Recognition of bacterial DnaJ by an antibody Fv

The site on the bacterial chaperone protein DnaJ posed a problem of mixed chemistry. Acidic and basic side chains lay beside nonpolar ones, on strands and loops. A binder had to cover the nonpolar surface while offering partners to the polar groups it stripped of water.

Target sequence: MFKNGTSKTTQIGYVNRNNQKNHGTRGIVGNDHNQVSYKLECMMADCGEVYGSNGTDVFQRKCPTCQGGKPGIGF

Starting heavy and light variable domains: VH: QITLKESGPTLVKPTQTLTLTCTFSGYKSNPRPVRISWIRQPPGKALEWLALIDGRGDKENNPSLKSRLTVTKDTSKNQVVLTMTNMDPVDTATYYCARMRISSPFVYWGQGTLVTVSS VL: DIQMTQSPSSLSTSVGDRVTITCRASQGIDDYLAWYQQKPGKAPKLLIYEASKLASGVASRFSGSGSGTDFTFTISSLQPEDVATYFCQQADDPPFTFGQGTKLEIK

All structures and binding effects here were model predictions, and experiments might show otherwise. Residues are numbered sequentially along each chain, not by an antibody convention. Each design was made from, and compared with, the baseline, meaning the best design up to that point.

1. Heavy Arg56Val, in CDR-H2, could be called a loser by a wide margin in predicted binding. The arginine had only grazed target Val50 and Tyr51, yet with valine the Fv could not be placed reliably on the target. Valine is short, branched and uncharged, but such faint contacts did not explain so large a loss. Arginine was retained.

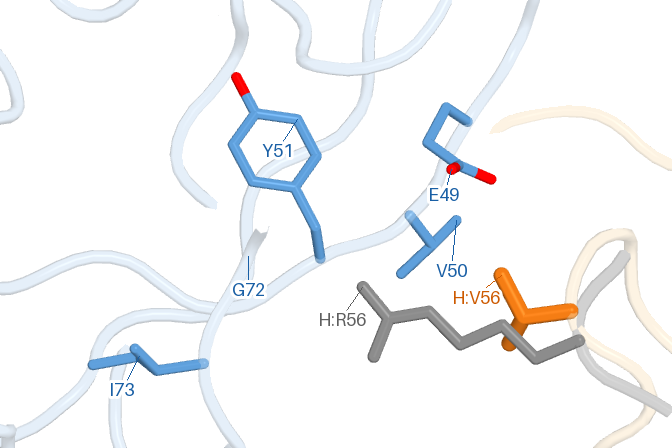
Heavy Arg56Val overlaid on the earlier pose, with the old side chain gray, the new one orange, and target residues including Val50 and Tyr51 blue. Throughout, dashed lines are the polar contacts of just the one model drawn; some don't hold up in repeat predictions, and the text doesn't count them.

2. The model suggested that heavy Tyr27Phe together with heavy Ser103Gly left affinity far lower than before. Tyr27, in CDR-H1, had merely brushed target Asp46. Ser103, in CDR-H3, had hydrogen-bonded to target Lys21 and Glu41, with a further bond from its backbone to Glu41. Each replacement removed a hydroxyl, and no dependable pose remained. The serine seemed the costlier loss, although this design alone could not separate the two. Neither replacement was kept.

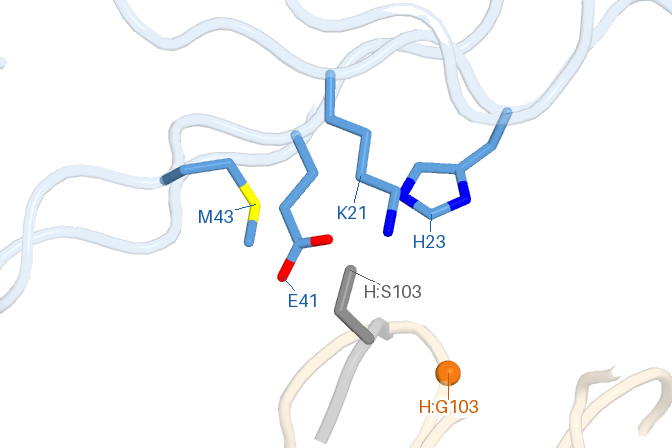
Heavy Ser103Gly overlaid on the earlier pose, beside target Lys21, His23 and Glu41.

3. The heavy Pro33Tyr variant's predicted affinity decreased sharply. This CDR-H1 proline had rested against target Cys47 and Thr65, both in loops, whereas tyrosine gave no trustworthy binding geometry. Proline is compact and restricts its own backbone, so a large aromatic replacement may have disturbed both the fit and the loop's shape. The baseline stood.

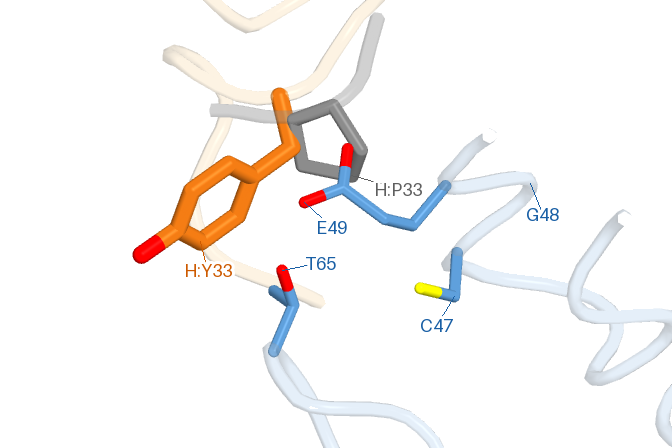
Heavy Pro33Tyr overlaid on the earlier pose, near target Cys47, Glu49 and Thr65.

4. The thing to know about heavy Gly55Ser was that it strengthened the modelled interaction. Glycine at this CDR-H2 position had made no persistent contact, while serine formed a hydrogen bond to Glu49 on a target strand. A hydroxyl is a natural donor to a carboxylate and adds little bulk, which plausibly accounted for the gain. This design became the baseline.

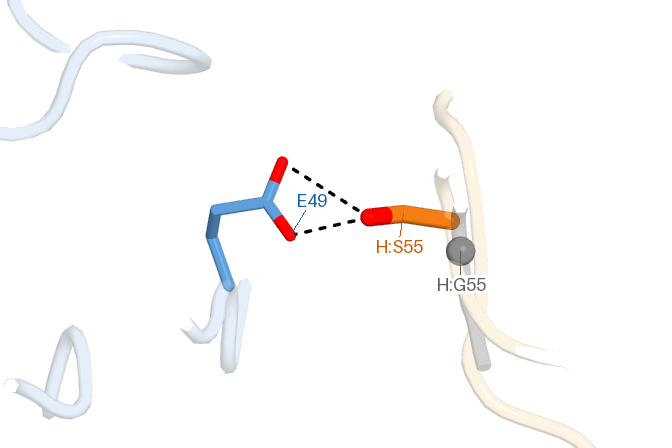
Heavy Gly55Ser beside target Glu49.

5. Following heavy Ser103Gly alone, the target was expected to be bound far worse than by the baseline. Glycine could not reproduce the serine's side-chain hydrogen bonds to target Lys21 and Glu41, and again no reliable pose emerged. This replacement was thus damaging even with heavy Tyr27 intact. A hydroxyl can accept a bond from lysine while donating one to glutamate, which probably suited serine to this oppositely charged pair; glycine may also have loosened the loop. Serine stayed.

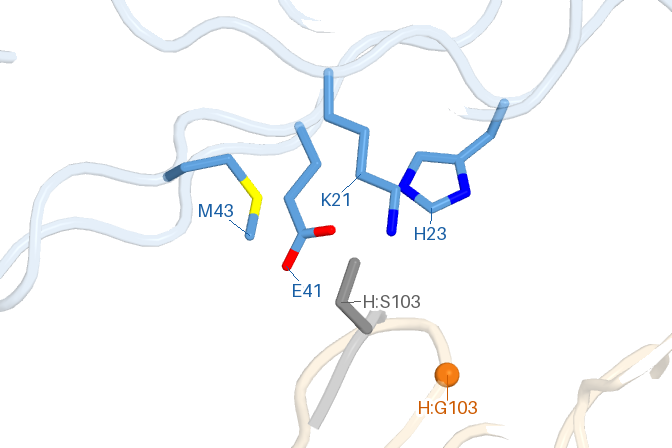
Heavy Ser103Gly with target Lys21, His23, Glu41 and Met43.

6. In predicted binding, heavy Pro33Asp made the Fv far inferior to the baseline. Proline had touched target Thr65 only lightly in this baseline, yet aspartate left the complex without a well-defined arrangement. A negative charge near target Glu49 may have been unwelcome, but uncharged tyrosine had also fared badly, so the loss of proline's shape was the likelier common cause. The replacement was discarded.

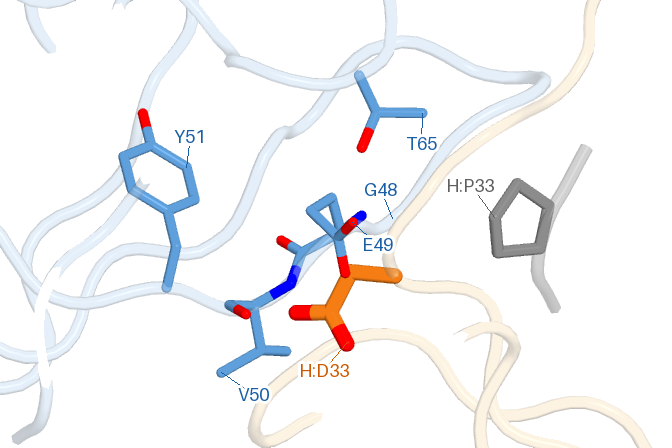
Heavy Pro33Asp overlaid on the earlier pose, near target Glu49, Val50 and Thr65.

7. Light Asp30Asn, in CDR-L1, could be called a winner for predicted binding. Aspartate had made glancing contact with target Met1; asparagine hydrogen-bonded to the backbone of target Phe2. The two side chains are nearly equal in size, but the amide can donate hydrogen bonds and is cheaper to remove from water, which probably suited a close approach to the main chain. The replacement joined heavy Ser55 in the baseline.

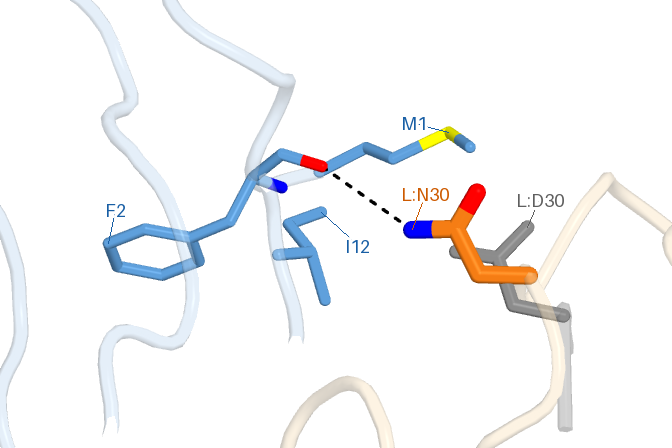
Light Asp30Asn with target Met1, Phe2 and Ile12.

8. The model suggested that heavy Asp58Asn left affinity about where it was. Neither residue at this CDR-H2 position made a lasting contact with the target. The same exchange of acid for amide that had helped in the light chain apparently had no partner to act on here, and it was not carried forward.

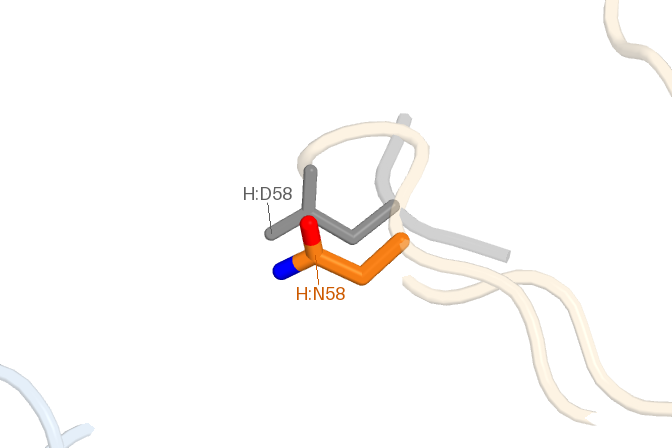
Heavy Asp58Asn, with no target residue near enough to be drawn.

9. The heavy Pro33Leu variant's computed affinity decreased. Proline had lain against target Cys47 and Thr65, and leucine kept only the Thr65 contact. A hydrogen bond gained between the backbone of heavy Lys28 and target Asp46 did not make up the difference. Leucine cost less than tyrosine or aspartate had, suggesting that an aliphatic group could partly imitate proline's packing, though not its ring constraint. Proline remained.

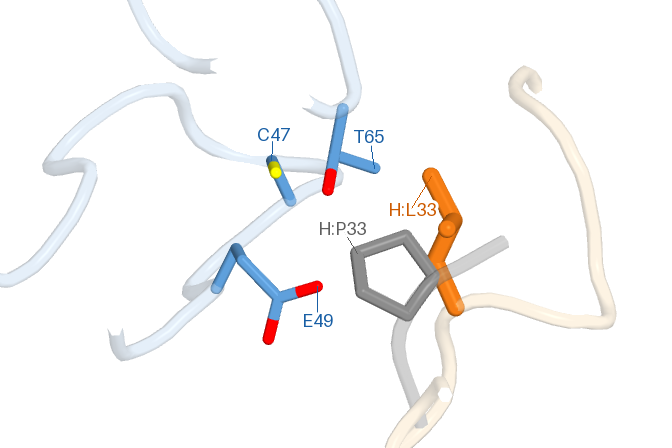
Heavy Pro33Leu with target Cys47, Glu49 and Thr65.

10. The main point about light Glu50Gln was that it weakened the predicted interaction. The CDR-L2 glutamate had formed a salt bridge with target Lys21, which glutamine reduced to a hydrogen bond. Elsewhere, heavy Tyr27 gained packing against target Asp46 and heavy Arg99 a hydrogen bond to the backbone of target Ala45, without offsetting the loss. The negative charge probably mattered, particularly as light Lys53 placed a positive one near the same target lysine. Glutamate was kept.

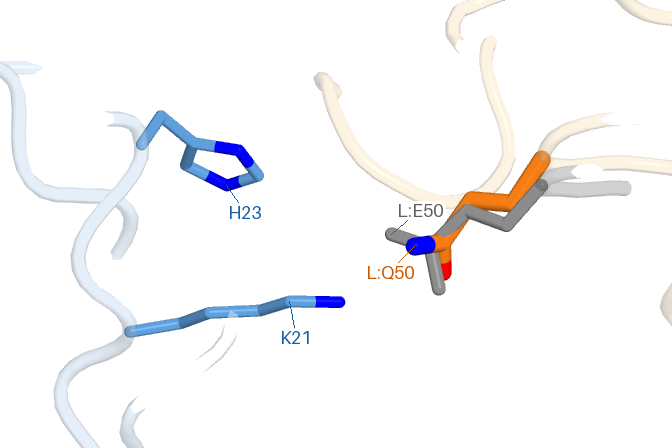
Light Glu50Gln beside target Lys21 and His23.

11. Following light Gly28Trp and light Asp31Tyr together, the target was expected to be bound better than by the baseline. Tryptophan packed against target Met1, which glycine had scarcely reached, and tyrosine lay against target Ile12, where aspartate had held no regular contact. Heavy Arg101 also gained packing against target Gly48. Broad aromatic faces in CDR-L1 plausibly suited the nonpolar methionine and isoleucine, although the credit could not be divided between the replacements. Both entered the baseline.

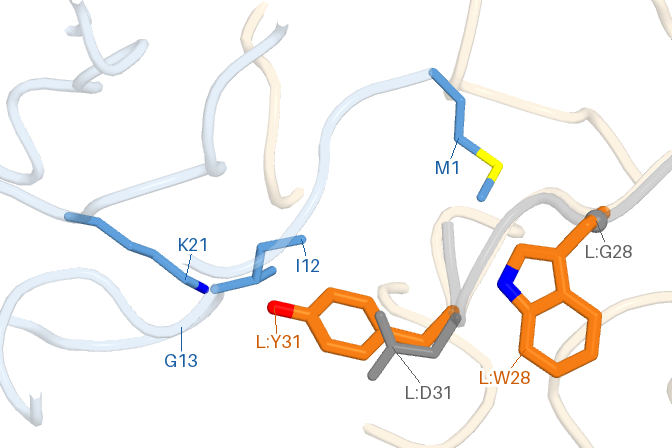
Light Gly28Trp and Asp31Tyr with target Met1, Ile12, Gly13 and Lys21.

12. In modelled binding, heavy Arg35Thr made the Fv inferior to the baseline. The CDR-H1 arginine had leaned on Val50 in a target strand, while threonine made no consistent contact. Arginine offers a long hydrocarbon stem as well as a charge, and threonine was probably too short to span the gap. The design was set aside.

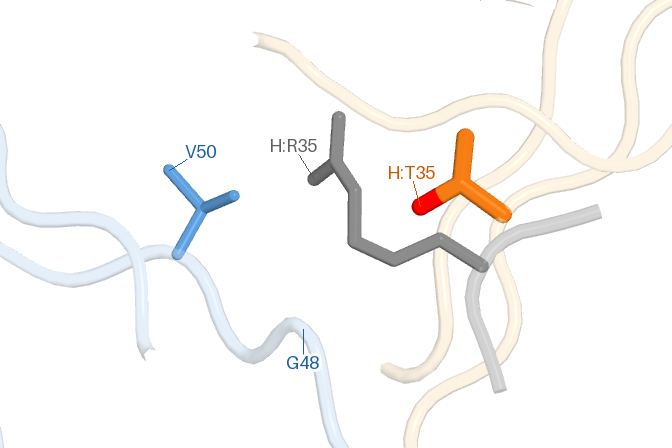
Heavy Arg35Thr near target Gly48 and Val50.

13. With heavy Pro33Phe and heavy Arg101Ile combined, predicted affinity decreased greatly. Proline had contacted target Cys47, Glu49 and Thr65; phenylalanine retained only Thr65. In CDR-H3, arginine had hydrogen-bonded to the backbone of target Met44 and packed against Gly48, whereas isoleucine, with no side-chain donor, just skimmed target Glu41. The pose shifted: heavy Tyr27 gained packing against target Asp46 as heavy Arg32 lost it, and heavy Arg56 lost a hydrogen bond to the backbone of target Val50. Either replacement could have contributed, and both were dropped.

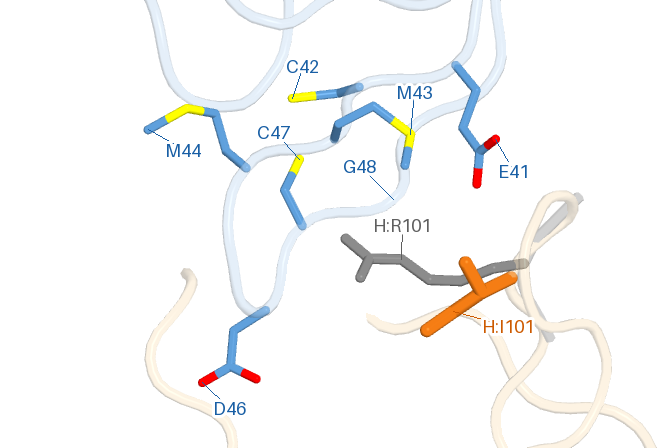
Heavy Arg101Ile among target residues including Glu41, Met44 and Gly48.

14. The model suggested that heavy Arg99Ser left affinity far lower than before. Neither side chain at this CDR-H3 position held a steady target contact, so direct interactions did not explain the result. Heavy Arg101 gained a salt bridge to target Glu41 and a bond to the backbone of target Cys42, and heavy Ser103 gained packing against target Met43. However, Ser103 lost its bond to target Lys21, and heavy Arg32 and Arg56 lost their respective holds on target Asp46 and Val50. Arg99 may have organized the surrounding loops, and it was retained.

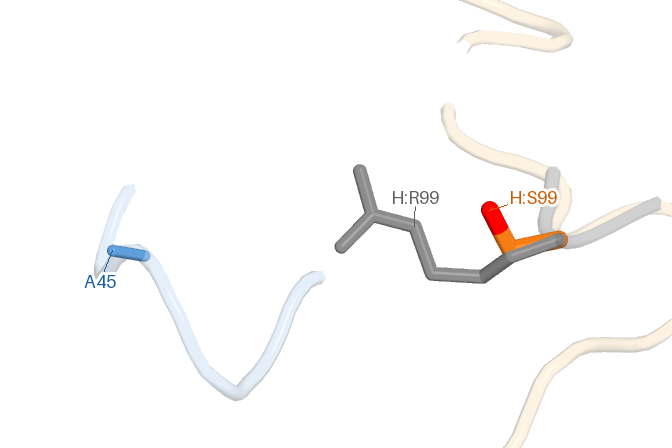
Heavy Arg99Ser near target Ala45.

15. Heavy Arg35Gln could be called a severe loser for predicted binding. Glutamine exchanged the arginine's packing against target Val50 for a hydrogen bond to the backbone of target Gly48, and heavy Arg32 lost its packing against target Asp46. Both replacements at position 35 gave up the valine contact and the positive charge, suggesting that reach, charge or both were worth more than a new hydrogen bond. The baseline was unchanged.

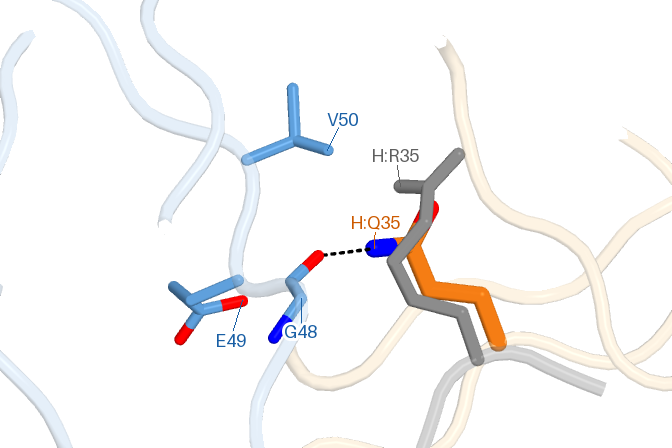
Heavy Arg35Gln with target Gly48, Glu49 and Val50.

16. The thing to know about light Tyr32Gln was that it greatly weakened the computed interaction. The CDR-L1 tyrosine had packed against target Ile12 and His23 and hydrogen-bonded to that histidine, which glutamine hardly reached. Packing was also lost between heavy Arg32 and target Asp46, and between heavy Pro33 and target Glu49. A flexible amide apparently could not replace a flat ring with a polar tip. Tyrosine was kept.

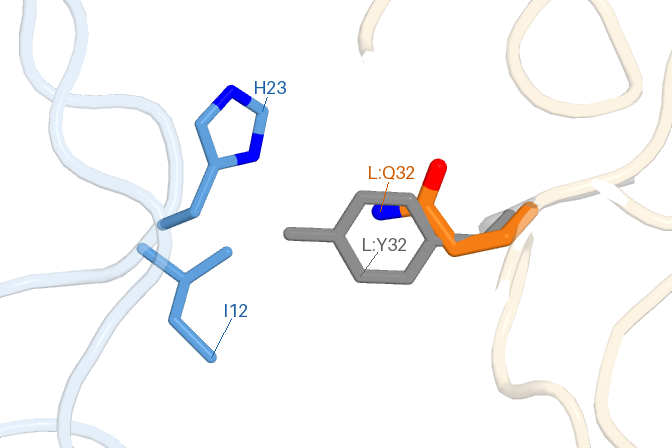
Light Tyr32Gln beside target Ile12 and His23.

The best design overall was design 11, which carried heavy Gly55Ser with light Gly28Trp, Asp30Asn and Asp31Tyr. It was predicted to bind far better than the starting Fv, and its interface was modelled with confidence.

Final sequences: VH: QITLKESGPTLVKPTQTLTLTCTFSGYKSNPRPVRISWIRQPPGKALEWLALIDSRGDKENNPSLKSRLTVTKDTSKNQVVLTMTNMDPVDTATYYCARMRISSPFVYWGQGTLVTVSS VL: DIQMTQSPSSLSTSVGDRVTITCRASQWINYYLAWYQQKPGKAPKLLIYEASKLASGVASRFSGSGSGTDFTFTISSLQPEDVATYFCQQADDPPFTFGQGTKLEIK

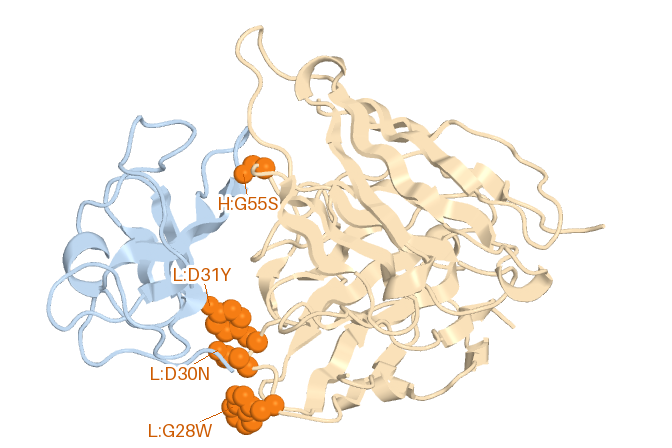
The final complex, with the target pale blue, the Fv pale orange, and side chains that differ from the start shown as orange spheres.

The predictions favored an interface built around CDR-H3. Heavy Ile102 supplied nonpolar packing against target His23, Lys39, Glu41 and Val50, and heavy Arg101 a donor to the target backbone, although neither was varied alone. Target Lys21 and Glu41 were best served by a small hydroxyl at heavy 103, with an acid at light 50 also facing the lysine. Around these, the model preferred compact proline at heavy 33, long arginine at heavy 35 against target Val50, and serine at heavy 55 for target Glu49. In CDR-L1 it favored tyrosine at light 32 for target His23, the aromatic pair at light 28 and 31 over target Met1 and Ile12, and an amide at light 30, although its bond to target Phe2 was not among the final contacts. The predictions argued against replacing heavy Pro33, neutralizing light Glu50, removing the hydroxyl of heavy Ser103 or the ring of light Tyr32, and shortening heavy Arg35, Arg56 or Arg99, even where direct contact looked slight or absent.